User: The target is the helix-hairpin-helix DNA-binding motif class 1 domain-containing protein from a Myxococcales bacterium.

Target sequence: MKPLWLMIASLTASPTLAAPALEGQVNINTAKVTDLVKLPGIGPKKAAAIVRLRERKAFTRPVQIRRIKGIGMRTYKKLLPHLTIVGDTNIKEKDCRR

Starting minibinder: SEKYIKKKLKKFVKKQIKKLIKANKNKYKKKGLDPDELELSIGDELFDPIMALAKEELKKLGVNKPSEELLDVVDKEFDKEVKKEVKKL

The predicted pose of the binder on its target:
């Protein structure tokens, strides 16, 4: 058994448990599928559908992703903070803090 | 009884959507949007009011904290009925 002072040391730093926090944004017109799947509620099938839809007509408004089967209003509201139609994709699942 | 609640919820949501779109028919026709854009516009306008009405109806049915499944039923019925009503415009 480890000595008691080692147990006290392990109590001095509690990592804050964070659910994977999404940081940054995804340009739905240009992002790779590997970045699209990082979005909440977006799996490979929905990511592929996003790519197919933008190839026919580029997105001019983020709400247009609701045309994709399985993306209803509730899913869209979760996505909205991470969507952009301009600029670079910089979405990242945040590592555990500290 | 879960099947009963879902059936009542679907009927209620459908009725409210028809009522609201009918009351605003002239406004929506005047926008001159194609059906796809009109559907998105109406959805953005009506979703929060319809969800609020659905939650109140669920309280009347004895459901004070609706499950995610019940909320998904509202979401699916909303999308389906809005699409249907827009085609009638």
């Amino acid at each position: 058994m480890k000595p008691l002072w080692l147990m006290i040391a392990s109590l001095t730093a509690s990592p804050t448990l964070a659910a994977p926090a999404l940081e940054g944004q995804v340009n739905i017109n240009t992002a790779k599928v590997t970045d699209l799947v990082k979005l909440p509620g977006i799996g490979p099938k929905k990511a592929a559908a996003i790519v197919r839809l933008r190839e026919r007509k580029a997105f001019t408004r983020p709400v247009q992703i609701r045309r994709i089967k399985g993306i209803g209003m509730r899913t869209y509201k979760k996505l909205l903070p991470h969507l952009t139609i301009v600029g670079d994709t910089n979405i990242k699942e945040k590592d555990c803090r500290r | 009884s879960e099947k009963y609640i879902k059936k009542k919820l679907k009927k209620f949501v459908k009725k409210q959507i028809k009522k609201l779109i009918k009351a605003n028919k002239n406004k929506y026709k005047k926008k001159g949007l194609d059906p796809d854009e009109l559907e998105l516009s109406i959805g953005d306008e009506l979703f929060d009011p319809i969800m609020a009405l659905a939650k109140e109806e669920l309280k009347k049915l004895g459901v004070n904290k609706p499950s995610e499944e019940l909320l998904d039923v509202v979401d699916k019925e909303f999308d389906k009925e809005v699409k249907k009503e827009v085609k009638k415009l």

All structures here, and all verdicts on whether a change helps, harms or preserves binding, come from computation rather than measurement.

How does the binder mutant E37Q/E68Q fare?

Advisor: It underperforms the starting design in silico. Binder Glu37 and Glu68 form salt bridges with target Arg61 and Arg74, respectively. Glutamine keeps their size but drops the charge, which may weaken attraction to these arginines. The mutant has no reliable docked structure, so its contacts are unknown.

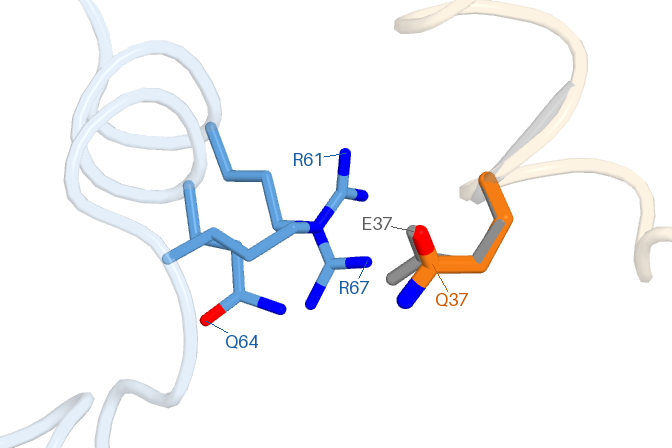
E37Q laid onto the starting pose near target Arg61, Gln64 and Arg67, with the old side chain gray, the new one orange and target residues blue. In every panel, a dashed line is a polar contact in that particular model; the text counts only contacts that most of the models share.

User: What about L40Y/D75K?

Advisor: This pair is computed to be unfavorable, and its placement is uncertain. In the starting design, binder Leu40 on helix 2 rests against target Gln64 and Arg67. Asp75, on helix 3, hydrogen-bonds to the backbone of target Met73 and Arg74. Tyrosine may crowd the first site, while lysine would bring positive charge beside Arg74.

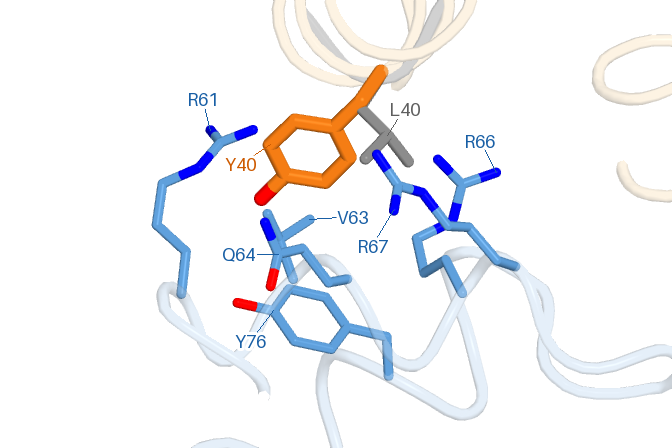
L40Y overlaid on the starting pose, with target Arg61, Val63, Gln64, Arg66, Arg67 and Tyr76.

User: And D36E?

Advisor: It is computed to be roughly neutral, so the starting design remains the current lead. Binder Asp36 lies against target Arg67. The longer glutamate keeps that contact and adds salt bridges to target Lys57 and Arg67, perhaps too exposed to water to contribute much.

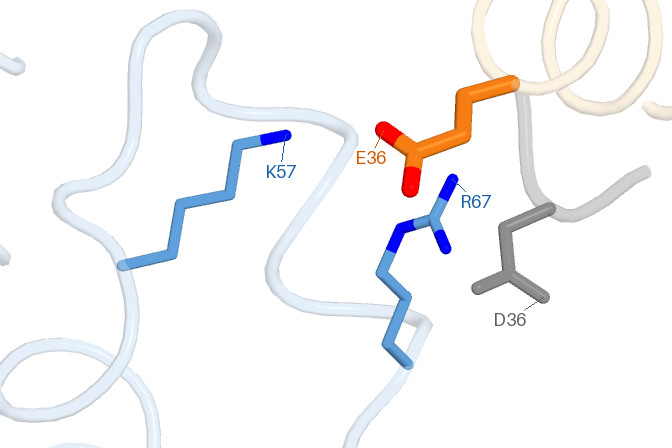
D36E with target Lys57 and Arg67.

User: What does E37Y/F47V do?

Advisor: It is predicted to destabilize the complex, and no trustworthy pose emerges. Tyrosine cannot reproduce Glu37's salt bridge with target Arg61, and valine offers less surface than binder Phe47 for covering target Met73. Either change could be responsible.

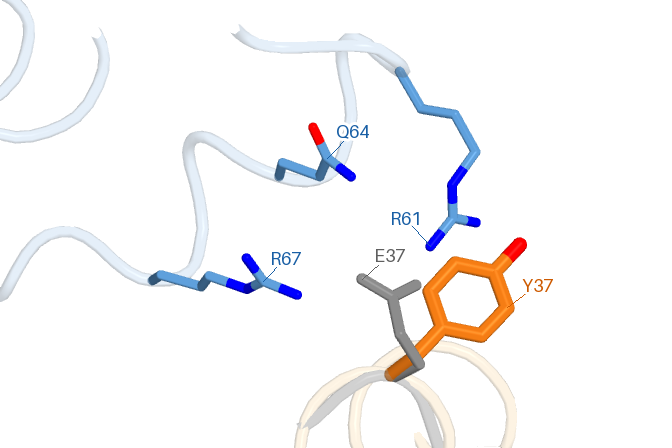
E37Y superimposed on the starting pose near target Arg61, Gln64 and Arg67.

User: How about D36N/E37Y/E68L?

Advisor: The triple mutant underperforms in silico, with its docking unresolved. It removes the binder acids facing target Arg67, Arg61 and Arg74, plausibly leaving a poorer match to this positive surface.

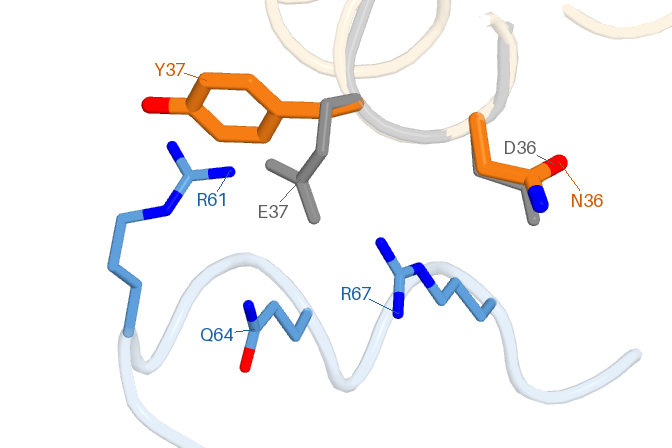
E37Y and D36N placed on the starting pose beside target Arg61, Gln64 and Arg67.

User: And E37Y/E68D?

Advisor: The combination is computed to be unfavorable and cannot be placed with confidence. Aspartate preserves the charge at binder position 68 but may fall short of target Arg74. With tyrosine also replacing the acid that pairs with target Arg61, the effects cannot be separated.

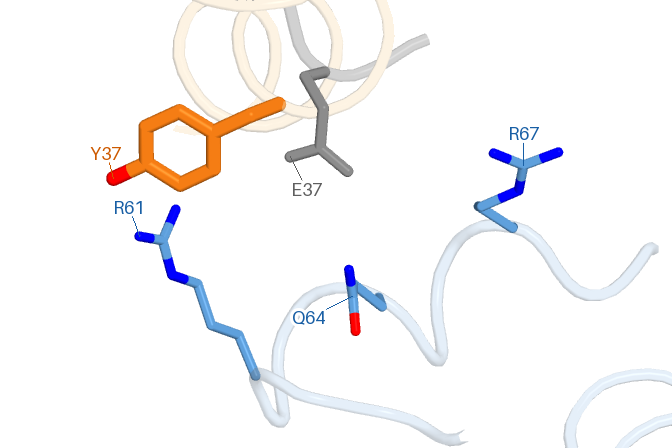
E37Y with target Arg61, Gln64 and Arg67.

User: What happens with D44E?

Advisor: D44E is predicted to stabilize the complex and becomes the current lead. Binder Asp44, on helix 2, only grazes target Met73. Glutamate forms a salt bridge with Arg61 in a target loop and packs against target Val63. The extra methylene apparently supplies both reach and some nonpolar contact.

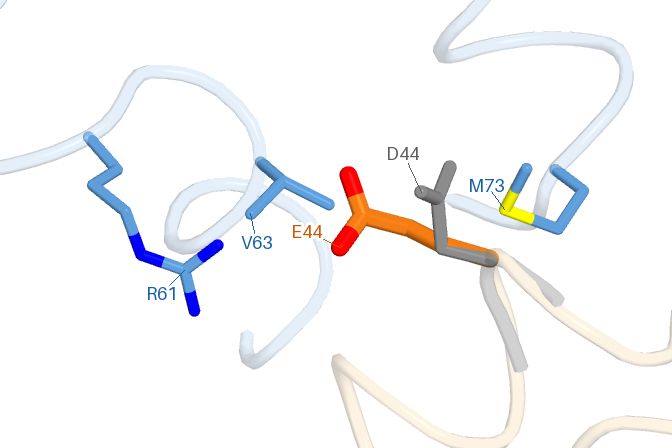
D44E with target Arg61, Val63 and Met73.

User: What about K8E/E44D/K65E?

Advisor: It underperforms the current lead in silico. Back as aspartate, binder residue 44 loses target Arg61 and Val63 and merely brushes Met73. Binder positions 8 and 65 make no lasting target contact before or after. The reversal is the likely cause, and extra negative charge away from the interface does not make up for it.

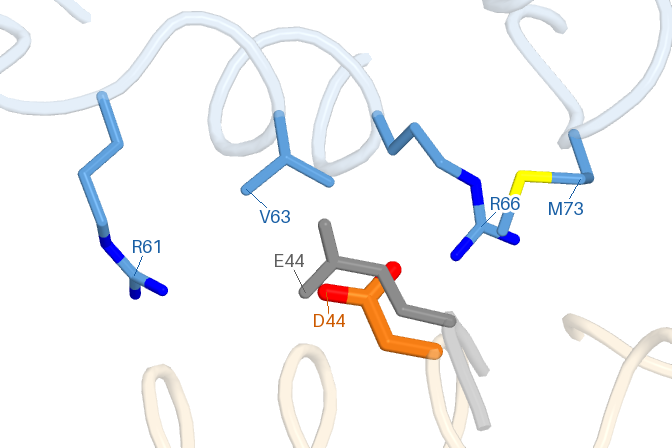
E44D with target Arg61, Val63, Arg66 and Met73.

User: How does E37D/L40M/F47L do?

Advisor: It is computed to be strongly unfavorable, with no dependable pose. In the current lead, binder Glu37 bonds with target Arg61 and Gln64, Leu40 nestles against Val63, Gln64 and Arg67, and Phe47 covers Met73 and Arg74. Each substitution keeps the general chemistry but alters the shape, suggesting that fit matters somewhere among these sites.

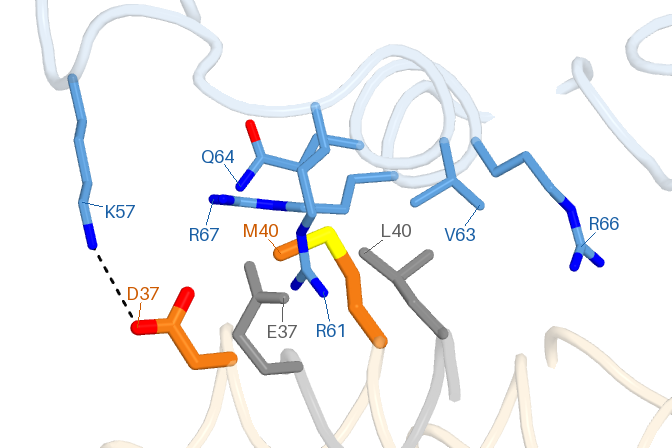
L40M and E37D with target Lys57, Arg61, Val63, Gln64, Arg66 and Arg67.

User: And E44R?

Advisor: The substitution is predicted to destabilize the complex severely. No credible pose remains, but repulsion is a reasonable inference: binder Glu44 pairs with target Arg61, and arginine would set like charges together. Alongside the aspartate result, this suggests the position needs both negative charge and length.

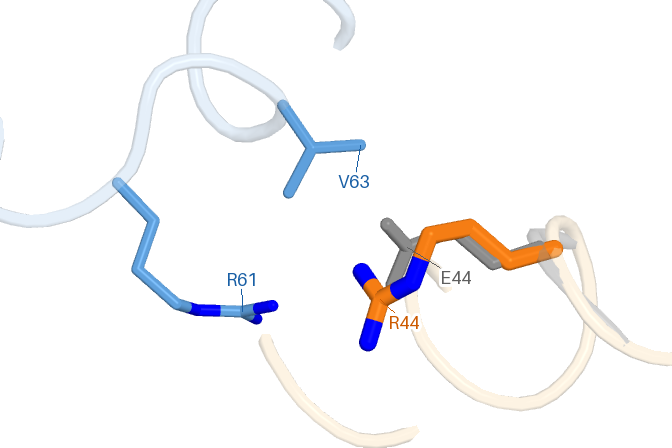
E44R laid onto the current lead's pose near target Arg61 and Val63.

User: What about L40I/F47L/L71K?

Advisor: In silico it underperforms by a wide margin, and its binding mode is unclear. Isoleucine moves the branch point of binder residue 40, facing target Val63, Gln64 and Arg67, and leucine removes the ring covering target Met73. Binder Leu71 leans on target Arg74, where lysine could be repelled. The blame cannot be apportioned.

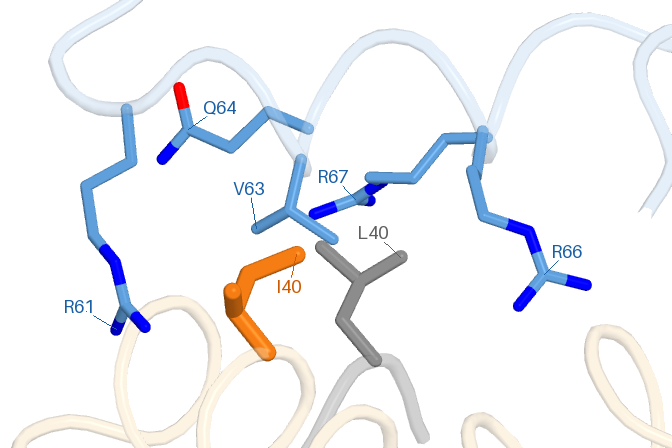
L40I with target Arg61, Val63, Gln64, Arg66 and Arg67.

User: And L40Y/G43I/F47L?

Advisor: This mutant is computed to be unfavorable and lacks a convincing docked structure. Binder Gly43 scarcely reaches target Met73. Isoleucine adds nonpolar bulk there, while tyrosine enlarges position 40 and leucine shrinks position 47. Together they may spoil the fit of helix 2.

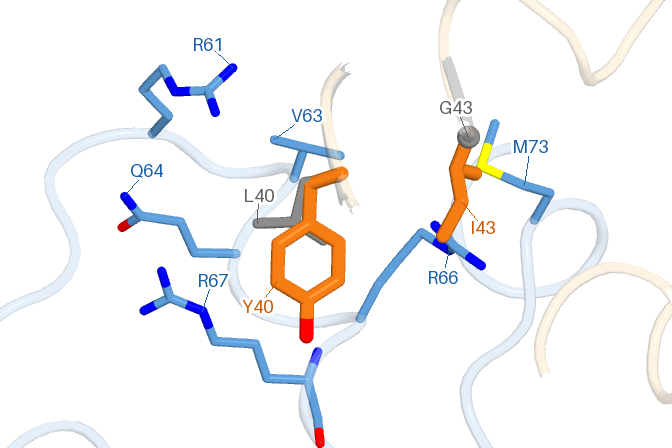
L40Y and G43I overlaid on the current lead's pose, with target Arg61, Val63, Gln64, Arg66, Arg67 and Met73.

User: What does L40I/F47Y/D75E give?

Advisor: The prediction is that it destabilizes the complex. Binder Ile40 keeps leucine's partners, but Tyr47 holds only target Met73, losing Arg74. Glu75 trades aspartate's hydrogen bond to the Arg74 backbone for a salt bridge to its side chain. Binder Asp34 gains a salt bridge with target Lys57, and Asp36 packs against Arg67. The original fit around Arg74 may be worth more than these gains.

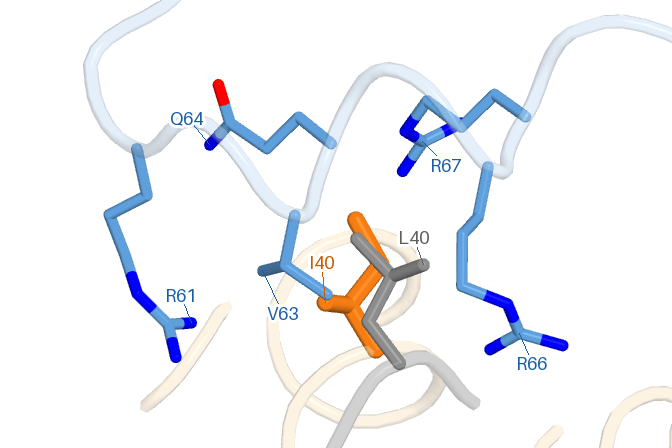
L40I and the target's Arg61, Val63, Gln64, Arg66 and Arg67.

User: How about G43E?

Advisor: G43E outperforms in silico and takes over as the current lead. Where glycine offered almost no contact, glutamate forms a salt bridge with Arg66 on a target helix. Binder Phe78 also settles against target Met73. An acid seems well suited to this gap beside an arginine.

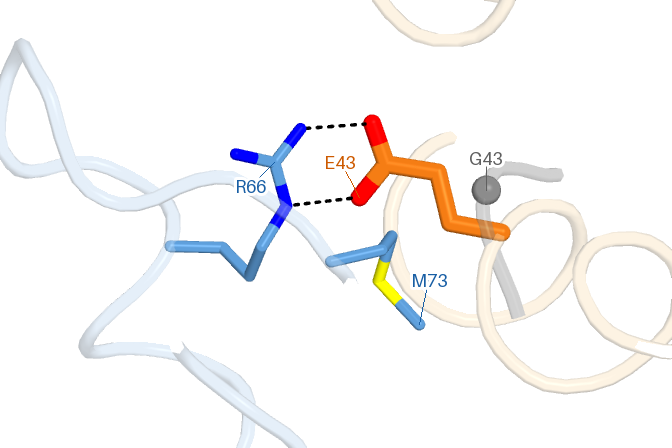
G43E with target Arg66 and Met73.

User: What about S41T/D79T?

Advisor: The pair is computed to be favorable, and both are carried forward. Binder Ser41 has no consistent contact, whereas Thr41 hydrogen-bonds to target Arg61. On helix 3, Thr79 replaces aspartate's salt bridge to target Arg66 with a hydrogen bond, perhaps affordable because Glu43 already pairs there.

Binder Glu44 also gains a hydrogen bond to target Tyr76, and Glu43 and Asp75 pack against Met73, although Phe47 loses contact with target Lys77. Neither threonine can be credited alone.

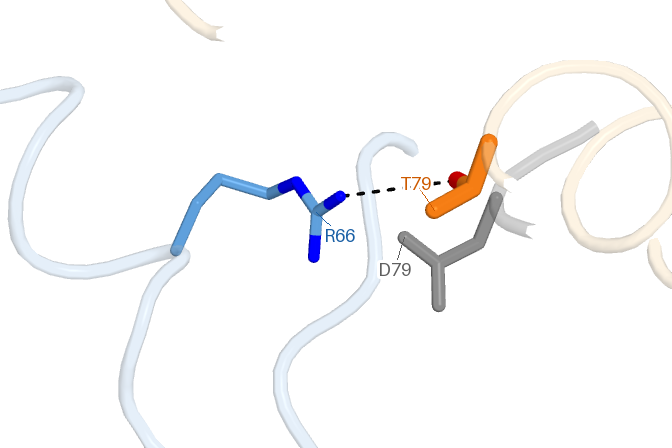
D79T with target Arg66.

User: And E37D/E39D/E43W?

Advisor: It is predicted to destabilize the complex greatly. Binder Asp37 keeps its bonds to target Arg61 and Gln64, but shortening Glu39 switches its salt bridge from Arg67 to Arg61. Trp43 lies against target Arg66 and Met73 without glutamate's salt bridge. Binder Asp36 loses its bonds to Arg67, and Leu40 shifts from Gln64 toward Tyr76. Leaving Arg66 and Arg67 without these acidic partners probably outweighs the added packing.

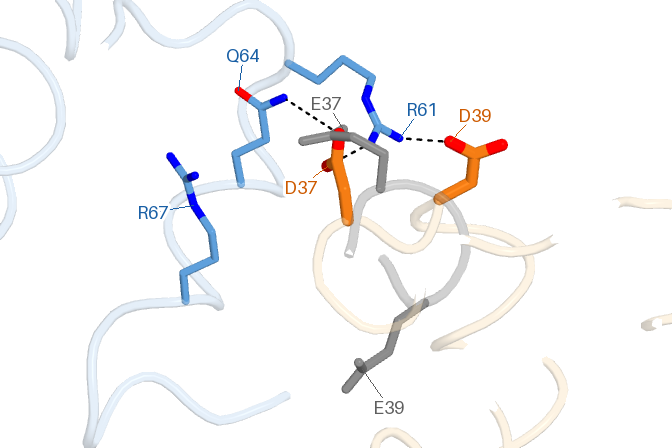
E37D and E39D with target Arg61, Gln64 and Arg67.

User: What happens with N24R/N26D/E37A?

Advisor: This mutant outperforms in silico, making it the current lead. Binder positions 24 and 26, on helix 1, have no persistent target contact in either form. Ala37 gives up the salt bridge to target Arg61 and the hydrogen bond to Gln64, keeping its backbone hydrogen bond to Arg61. Binder Phe47 regains target Lys77, while Thr79 loses its hydrogen bond to Arg66.

The contacts do not explain the gain. They do suggest that the acid at 37 is dispensable here, possibly because Glu44 and Thr41 engage Arg61.

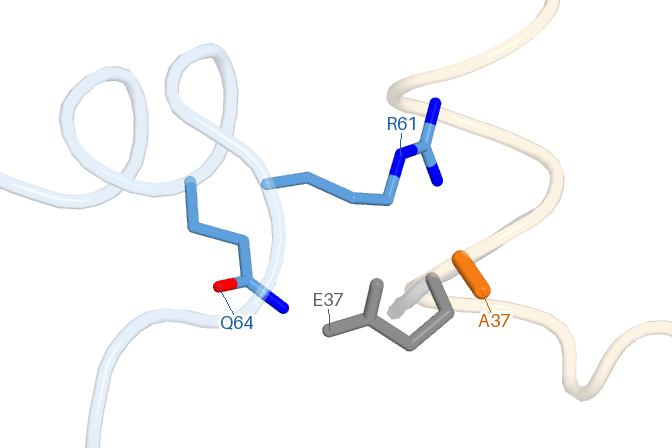
E37A with target Arg61 and Gln64.

User: And F47D?

Advisor: F47D is computed to be unfavorable, so phenylalanine stays. Its ring spans target Met73, Arg74 and Lys77. Aspartate still touches Met73 and forms a salt bridge with Lys77, but leaves Arg74. Binder Asp75 gains a salt bridge to Arg74 and Thr79 a hydrogen bond to Arg66, yet packing is lost between binder Glu43 and target Met73, Met51 and Arg74, and Asp75 and Gly72. Broad nonpolar coverage appears more valuable here than another charge pair.

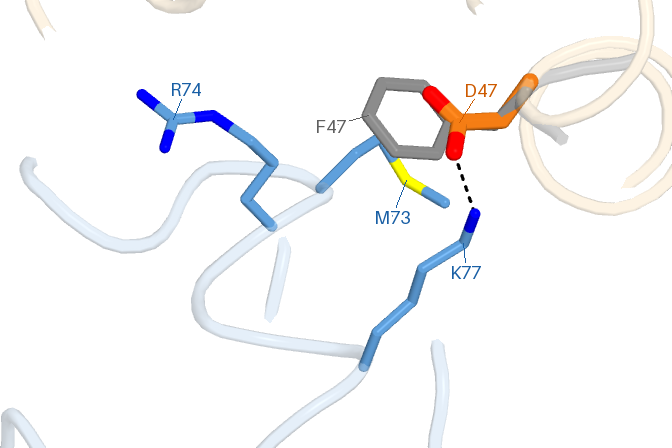
F47D with target Met73, Arg74 and Lys77.

User: Which design is best overall, and what does this target want?

Advisor: The best carries N24R/N26D/E37A/S41T/G43E/D44E/D79T. It far outperforms the starting design in silico, and its interface is predicted with confidence.

Final sequence: SEKYIKKKLKKFVKKQIKKLIKARKDKYKKKGLDPDALELTIEEELFDPIMALAKEELKKLGVNKPSEELLDVVDKEFTKEVKKEVKKL

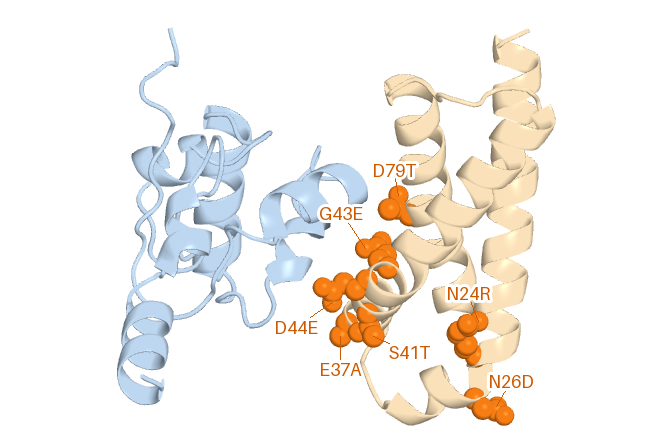
The whole final complex, with the target pale blue, the binder pale orange and side chains that differ from the start as orange spheres.

The predictions favor acids on binder helices 2 and 3, placed to reach the target's positive side chains. The clearest cases are Glu44, pairing with target Arg61 while touching Val63 and Tyr76, and Glu43, pairing with Arg66. Binder Asp36 and Glu39 meet target Arg67, Asp48 meets Lys77, and Glu68 and Asp72 meet Arg74. Binder Asp75 hydrogen-bonds to the backbone of target Met73 and Arg74.

Among these acids, the predictions favor nonpolar packing: binder Leu40 against target Val63, Gln64 and Arg67, Phe47 across Met73, Arg74 and Lys77, Met51 and Leu71 on Arg74, and Phe78 on Met73. Threonine fits binder positions 41 and 79, and alanine suffices at 37.

They disfavor a shorter acid or an arginine at binder position 44, and aspartate in place of the ring at 47. On weaker evidence from combined substitutions, they also argue against reshaping Leu40, putting bulky nonpolar groups at 43, replacing Glu68 or Asp75, and placing lysine near target Arg74.